# Reading the interface of a minibinder against an ArsR-family regulator

The starting design was an 89-residue helical minibinder, modelled against an ArsR-family transcriptional regulator from Pseudomonadota. It sat with its second and third helices laid against helices of the target.

Target sequence: MPNADDPLSTIFAALADPTRRAILARLSESDAPVSELARPFDISAPAISRHLRVLADAGLIEREINARWRICHLRPGALRDAHGWLETYRQLWEGNLDRLVAFVEQTESETAVTHRKKGTKS

Starting binder: SKEEDREFKRLLREAKEALEELEKYGDNSPEMVRLKEEARMLIRVMERVERLKITNKEVRRMFMSPAEILLKFVAYTILMSEIEEARSR

Computed backbone of the complex, before any changes:
Amino acid sequence: MPNADDPLSTIFAALADPTRRAILARLSESDAPVSELARPFDISAPAISRHLRVLADAGLIEREINARWRICHLRPGALRDAHGWLETYRQLWEGNLDRLVAFVEQTESETAVTHRKKGTKS
Amino acid sequence: SKEEDREFKRLLREAKEALEELEKYGDNSPEMVRLKEEARMLIRVMERVERLKITNKEVRRMFMSPAEILLKFVAYTILMSEIEEARSR
């Protein structure tokens, strides 16, 4: 089993898709049945159901079964977890980017070896 | 090493696509402005790695985590912008 199954990785994988983001934005306004969530998209019924399954598995939405039409609710906890992770990582990210820039600049001054590696032509 | 080269190029392509999507949103917050600047810088540096044909796998690995983190920042920031738009209008 891939370790990409941790809760945060699952949340961010769910957020990577524009359709899923649009669904979440719609649910931020109000709860909605699946049929209403599907309407704005030019996709098949199986495709919208798969998006909702991914969102539910990530904990980003909850689907109520007592309504025959399966009302979807936004669950804010998963978004709060994603936000907290990003806030924690912000400082490390900025430092890492600076180091990457410095490293590449040093490597550029060392690229004279490129002439030895241009190889032979046929 | 060919898998790492393919992964690096994939991440560079995804970072460029993410910035293009991010550019569709206005500079209405300091977070958005900072993220766009950081994305442009990371993309520029990764492009230099490709132009210089730097194939050292330790060097390429140095970019994988920052690029993946950038993609997460972009996805989250776009979602927050979309939520704000939905709630405002």

Binder helix 2 followed the target from R90 to E108. Helix 3 ran the other way, from target F103 and L100, past W93 and W85, to the stretch between L15 and E29.

All structures and outcomes here came from computational prediction, and none was measured in an assay. Each variant was made from the baseline, meaning the best design up to that point, and compared with it.

## The surface around target W93 and the patch by L24

The F73E variant was predicted to bind the target about as well as the baseline. Binder F73, on helix 3, had rested against target L86, R90 and W93, whereas the glutamate only grazed L86. Giving up a large aromatic side chain at no evident cost suggested that the ring contributed less than its contacts implied. The baseline kept F73.

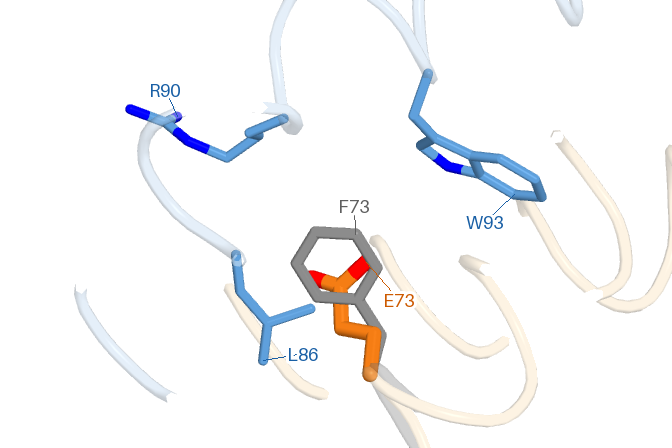
F73E beside target L86, R90 and W93, with the old side chain gray, the new one orange and target residues blue. Throughout, dashed lines are the polar contacts of just the one model drawn; only those that persist from model to model count as bonds in the text.

As for L42W with I54V, the binder ended up with weaker predicted binding, and neither mutation was kept. On helix 2, the tryptophan retained the leucine's contact with target L97 and also reached L100. In the following loop, the shorter valine lost the isoleucine's contact with target T107 and found no steady replacement. Either the added bulk or the loosened loop could have been responsible.

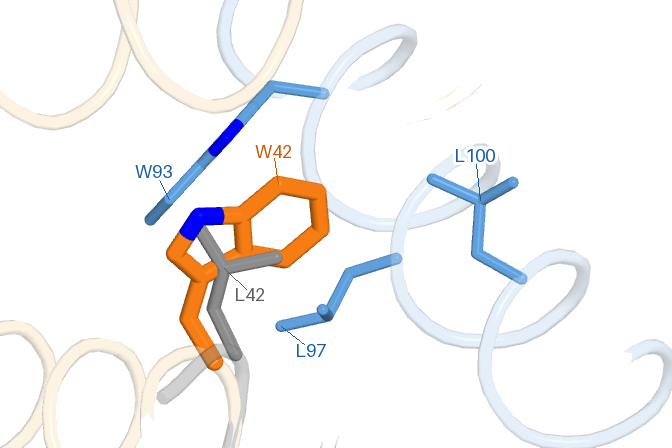
L42W shown with target W93, L97 and L100.

What L79Y did to predicted binding was weaken it severely. Binder L79, on helix 3, had nestled among target L15, R21, L24 and the target's own L79. With tyrosine there, the complex could not be modelled reliably, so there were no new contacts to inspect. A plausible reading is that this largely nonpolar patch fitted leucine but could not accommodate a longer, rigid ring ending in a hydroxyl. The leucine stayed.

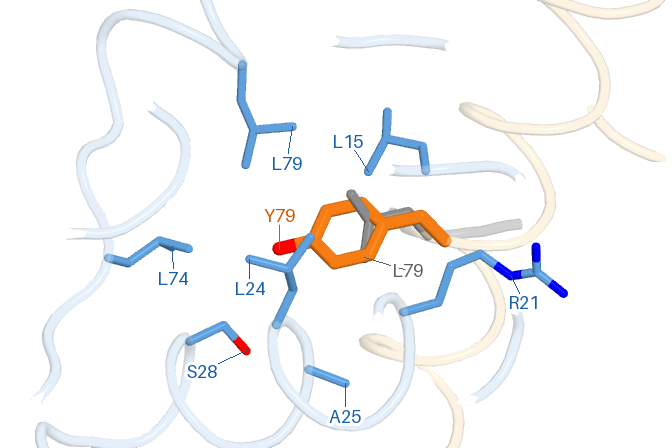
Binder L79Y among target L15, R21, L24, A25 and L79.

Taken alone, I69F was expected to make the binder hold the target more tightly than the baseline. The isoleucine on helix 3 had touched only target W93, while the phenylalanine reached W85, L86 and Y89 as well. Binder E38 also came into contact with target E94. This part of the target is rich in aromatic side chains, and a broad ring probably covered it better than a short, branched residue. I69F became part of the baseline.

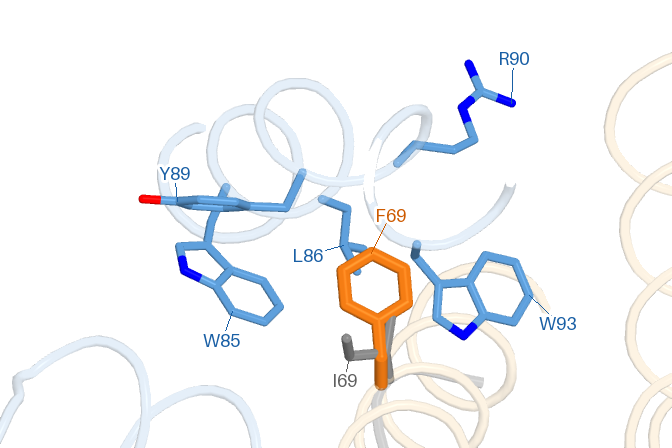
I69F with target W85, L86, Y89 and W93.

With L70F, the binder gripped the target less well in the prediction. Both leucine and phenylalanine at this helix 3 position touched just target W93, so the larger ring gained no new partner. Meanwhile binder F73 lost its own contact with W93, although binder M80 picked up target L79. The new ring may have crowded its neighbours on the helix. The baseline retained L70.

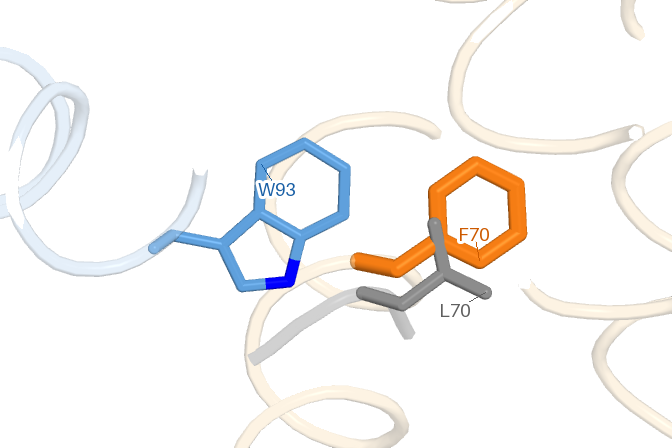
L70F next to target W93.

## Along helix 2 and the middle of helix 3

The V45L variant was computed to bind about as tightly as the baseline. Valine on helix 2 had lain against target V101 and V104, and leucine added L100, but binder M41 lost touch with target L97. This hydrophobic stretch seemed to accept either aliphatic residue, perhaps because the gain and the loss offset each other. The mutation was not carried forward.

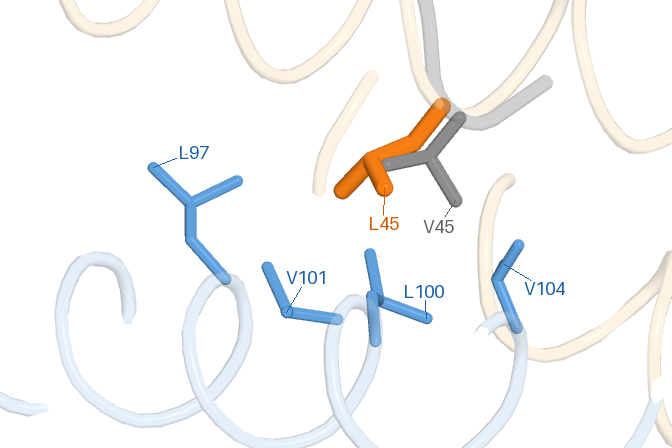
V45L facing target L97, L100, V101 and V104.

As for Y76N, the binder came out far worse in predicted binding. The helix 3 tyrosine had laid its ring against target A82, H83 and L86 and formed a hydrogen bond with H83. The asparagine variant gave no trustworthy placement on the target. Asparagine can also form hydrogen bonds, but it is much shorter and offers little nonpolar surface, so it probably could not do either of the tyrosine's jobs. Y76 was retained.

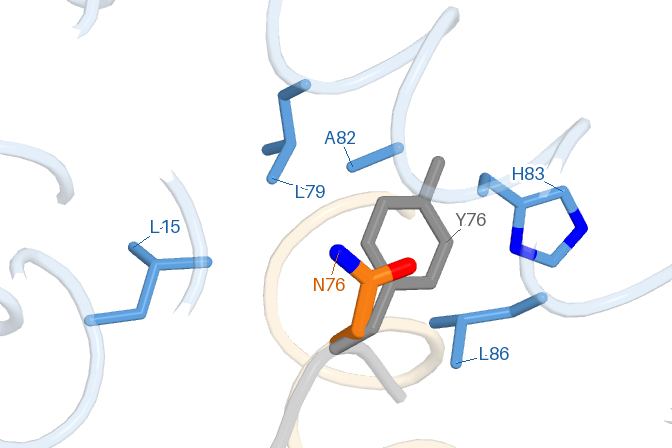
Y76N alongside target A82, H83 and L86.

What L42E and F69L together did was sharply weaken the modelled binding, and both were dropped. Glutamate at binder position 42 hardly reached target L97, while leucine at 69 kept target W85, Y89 and W93 but lost L86. Elsewhere, binder E38 and V45 lost contact with target E94 and V104 respectively, and binder F63 gained target F103 and V104. Placing a carboxylate against a hydrophobic surface is usually costly, which made L42E a reasonable suspect, but the pair did not separate that from the loss of the ring.

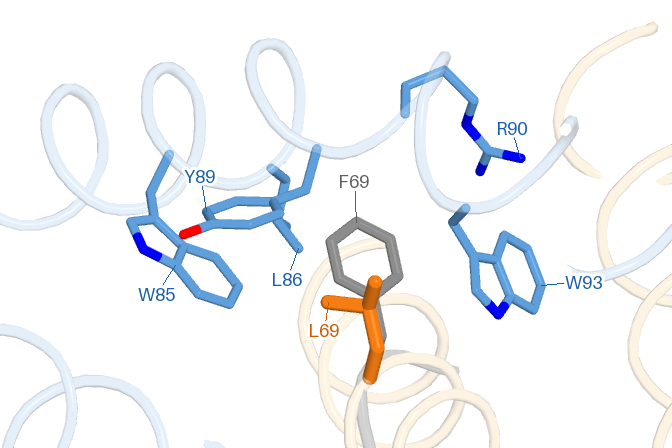
F69L with target W85, L86, Y89 and W93.

On its own, the A75S variant was predicted to bind as tightly as the baseline. Serine touched target L15 from helix 3 just as alanine had, while binder M80 gained target L79 and binder M41 lost target L97. The site apparently had room for a small hydroxyl but made no particular use of it, and alanine stayed.

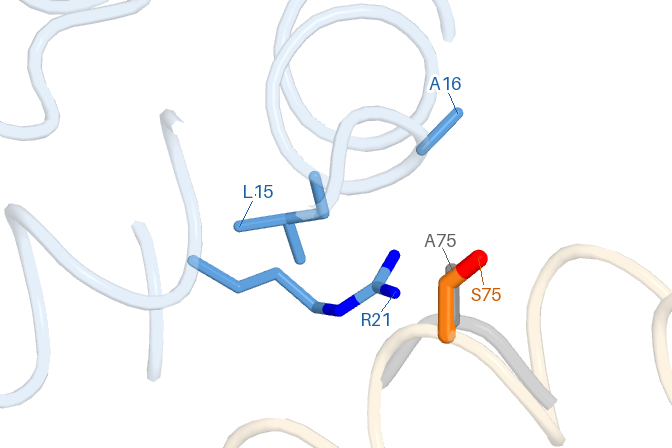
A75S near target L15, A16 and R21.

With E38T, the binder's computed grip on the target was about the same. The helix 2 glutamate had lain against target W93, E94 and L97, which put its negative charge close to that of E94. Threonine removed the like-charge pairing but reached only W93. Relief from repulsion may have been cancelled by the lost packing. The baseline was unchanged.

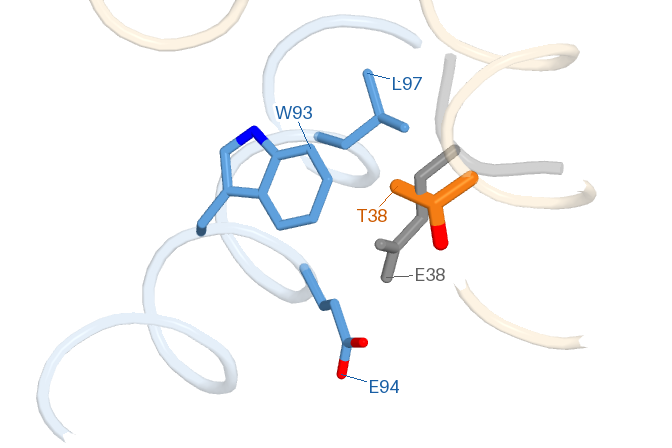
E38T opposite target W93, E94 and L97.

## Target F12, S28 and the stretch from W93 to L100

The K72M variant was expected to bind the target far less tightly than the baseline. Lysine on helix 3 had spanned target F12 and W85, whereas methionine kept only F12, and the distant binder I54 lost target T107. No salt bridge had been seen for the lysine, so the contacts did not fully explain so large a drop. Its reach or its charged tip may have helped seat the helix in a way that methionine could not reproduce. K72 remained.

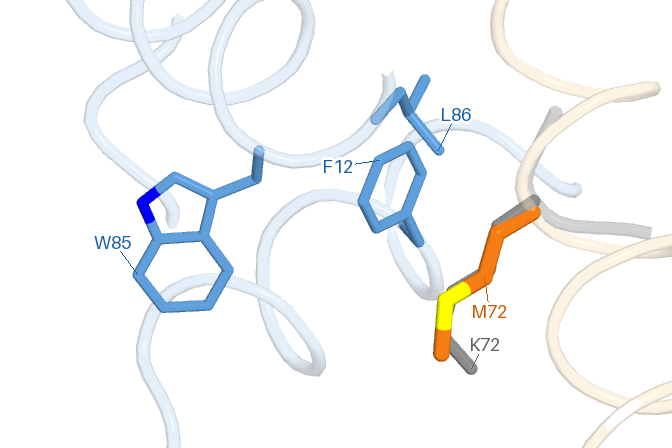
K72M beside target F12, W85 and L86.

As for L70E with I83L, predicted binding ended up much worse, and the pair was discarded. On helix 3, L70 had covered target W93 and I83 had met target A25 and S28. The variant had no dependable bound arrangement to compare with these. A charge beside the tryptophan was chemically the more drastic change, but the different branching of leucine at 83 could also have mattered.

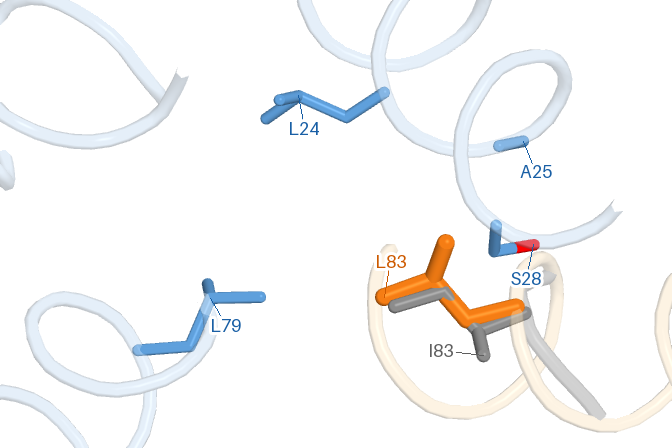
I83L with target L24, A25, S28 and L79.

The effect of E38R with P66L was to strengthen predicted binding. Arginine at binder position 38 kept the contacts with target W93, E94 and L97, and replaced the like-charge pairing with salt bridges to E94 and D98 and a hydrogen bond to the E94 backbone. Unlike the earlier threonine, it offered both length and a complementary charge.

On helix 3, leucine at 66 preserved the backbone hydrogen bond to target W93 and the contact with L100, while extending to N96 and L97. Binder F63 also gained target V104. Both mutations made chemical sense, and neither could be credited separately. They joined I69F in the baseline.

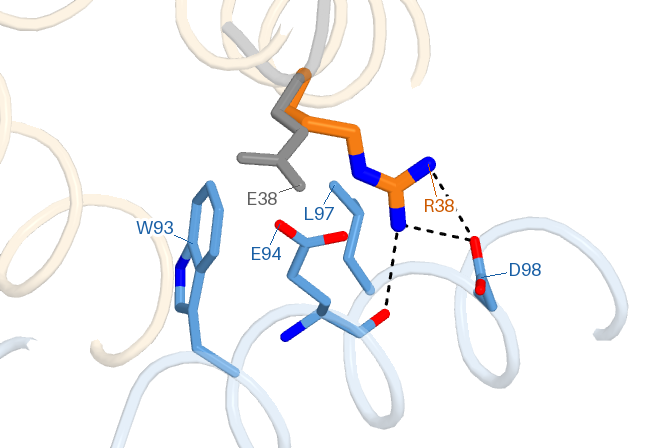
E38R facing target W93, E94, L97 and D98.

Taken together, M62A and E82D were predicted to leave binding about level with the new baseline. Near the start of helix 3, alanine still touched target L100 as methionine had. Farther along, binder E82 had only brushed target R21, A22 and A25, and aspartate stayed in similarly light contact with R21 and A25. Neither position seemed to need its longer side chain, but the pair was not adopted.

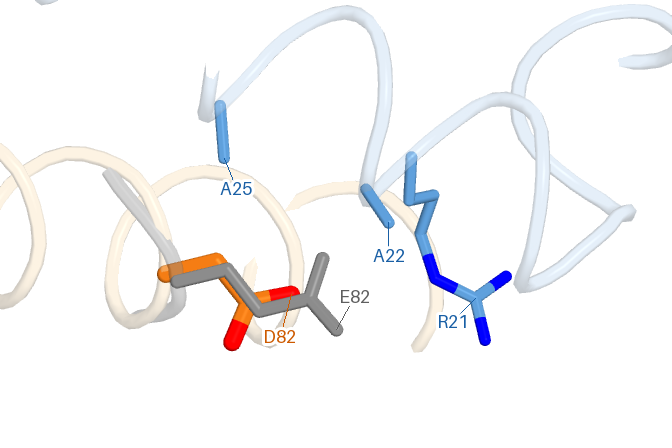
E82D near target R21, A22 and A25.

With L66F and F73R, the binder's modelled hold on the target weakened. Phenylalanine at 66 met the same target residues as leucine and kept the backbone hydrogen bond. Arginine at 73 retained target L86 and R90, lost W93, and formed a salt bridge with E94, already a partner of binder R38 in the baseline. Since F73E had earlier given up W93 without penalty, the contacts offered no clear cause. A tight fit at 66 or a positive charge beside target R90 were both possibilities. Neither mutation was kept.

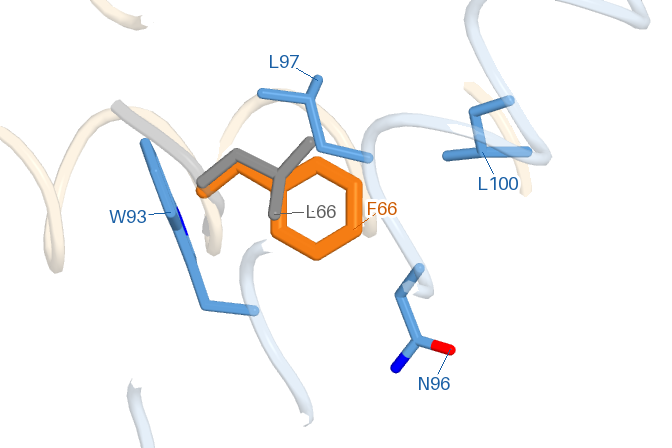
L66F against target W93, N96, L97 and L100.

## The charged edges and the aromatic groove

The variant carrying R48I and R87Y was expected to bind as well as the baseline. Isoleucine on helix 2 traded the arginine's salt bridge with target E108 for packing against V104 and E108. At the end of helix 3, tyrosine lost the hydrogen bond to the backbone of target S28 and merely skimmed that residue. Binder R44 gained a salt bridge with target E105, and binder V49 reached target V104, which may have compensated. The baseline kept both arginines.

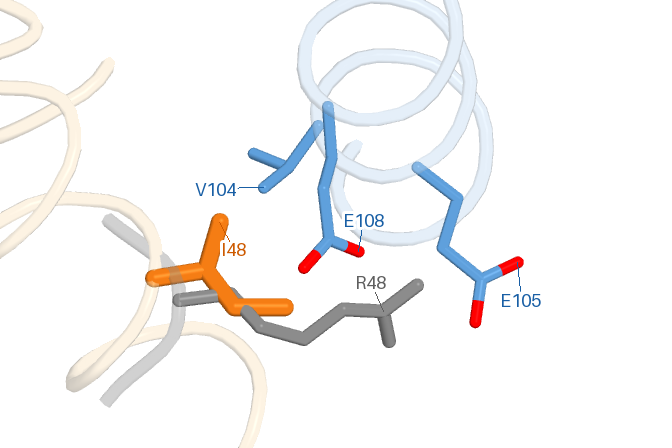
R48I beside target V104, E105 and E108.

As for R38N with K72F, the binder ended up binding worse in the prediction. Asparagine touched target W93 and hydrogen bonded to E94, but gave up the salt bridges and the L97 contact. Phenylalanine at 72 kept target F12 and W85 and added M1. Elsewhere, binder L79 gained target L15, and binder R51 lost its salt bridge with target E108. The lost charge pairing at 38 was a plausible cause, though K72M had already shown position 72 to be sensitive. Both mutations were set aside.

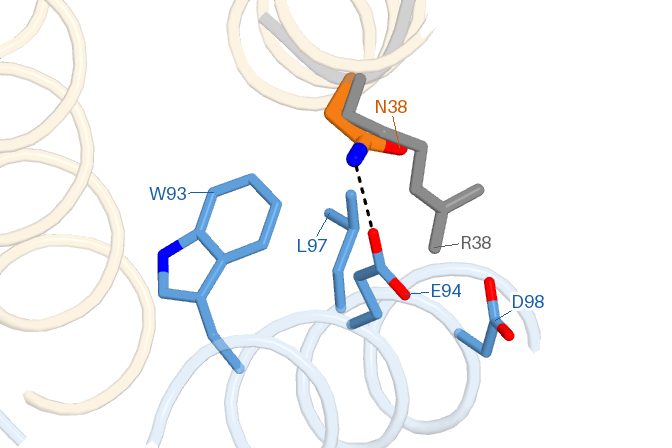
R38N with target W93, E94, L97 and D98.

What R48E and F69T did to computed binding was leave it about as it was. Glutamate at binder position 48 put a like charge near target E108 in place of a salt bridge, and threonine at 69 kept target W85 and W93 while losing L86 and Y89. Both looked unfavourable, so the contacts did not explain the result. The ring that had helped earlier may have mattered less once R38 and L66 were present. R48 and F69 stayed in the baseline.

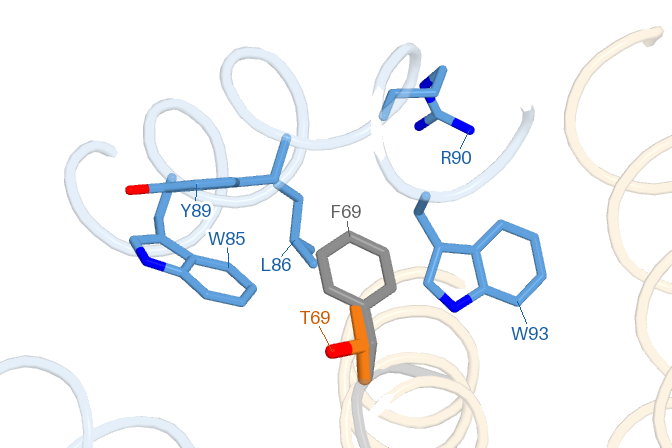
F69T among target W85, L86, Y89 and W93.

Taken alone, the A75W variant was predicted to bind about as tightly as the baseline. Tryptophan extended the alanine's contact with target L15 to F12 and A16. Binder L79 also gained target L15, while binder R51 lost its salt bridge with target E108. With serine and tryptophan both tolerated, position 75 probably had open space beside it, and covering more of that surface brought no net benefit. The mutation was not taken up.

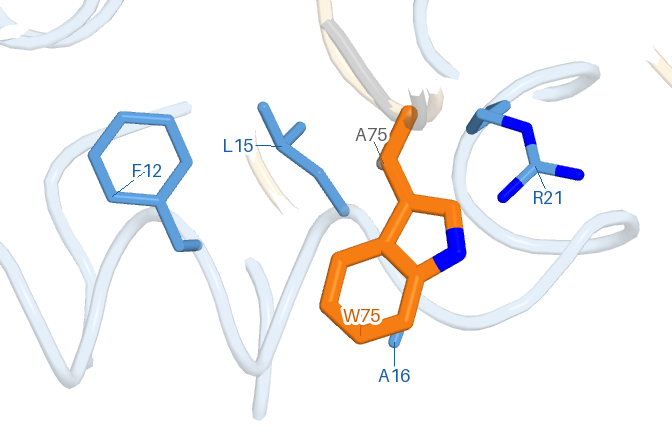
A75W next to target F12, L15, A16 and R21.

## The interface as a whole

The best design overall carried E38R, P66L and I69F, and was predicted to bind far better than the starting design, with a confidently modelled interface.

Final binder: SKEEDREFKRLLREAKEALEELEKYGDNSPEMVRLKERARMLIRVMERVERLKITNKEVRRMFMSLAEFLLKFVAYTILMSEIEEARSR

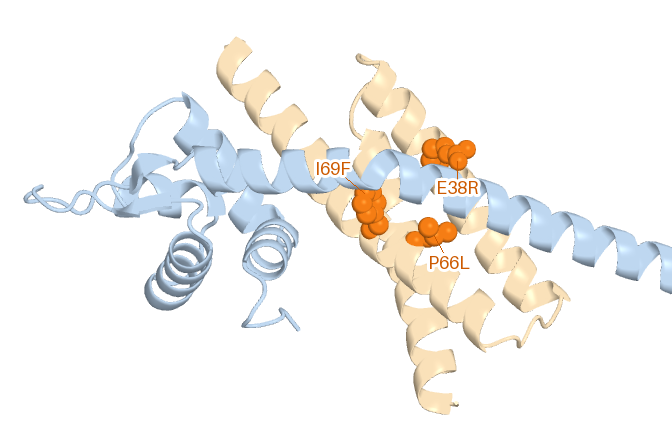
The final complex, with the target pale blue, the binder pale orange and the side chains that differ from the start as orange spheres.

The predictions favoured a binder that kept lysine at 72, tyrosine at 76 and leucine at 79 on helix 3. These faced target F12 and W85, target H83 and L86, and the patch around target L24 respectively, and a single substitution at each was enough to cause a large drop. At binder position 69, phenylalanine suited the target's aromatic groove better than isoleucine, although it was not indispensable later. A long, positive side chain at 38, facing target E94 and D98, was favoured together with leucine at 66 against target L97 and L100.

The predictions also favoured leaving leucine at binder positions 42 and 70. Phenylalanine at 70 was worse by itself, while tryptophan at 42 and glutamate at either site appeared only in pairs that fared worse. Binder positions 45 and 75 were more forgiving, as were 48, 62, 82 and 87 in the combinations tried. The changes to avoid were swapping K72 for methionine, shortening Y76, putting a bulky ring at 70 or 79 and, less certainly, placing acidic side chains at 42 or 70 against target L97 and W93.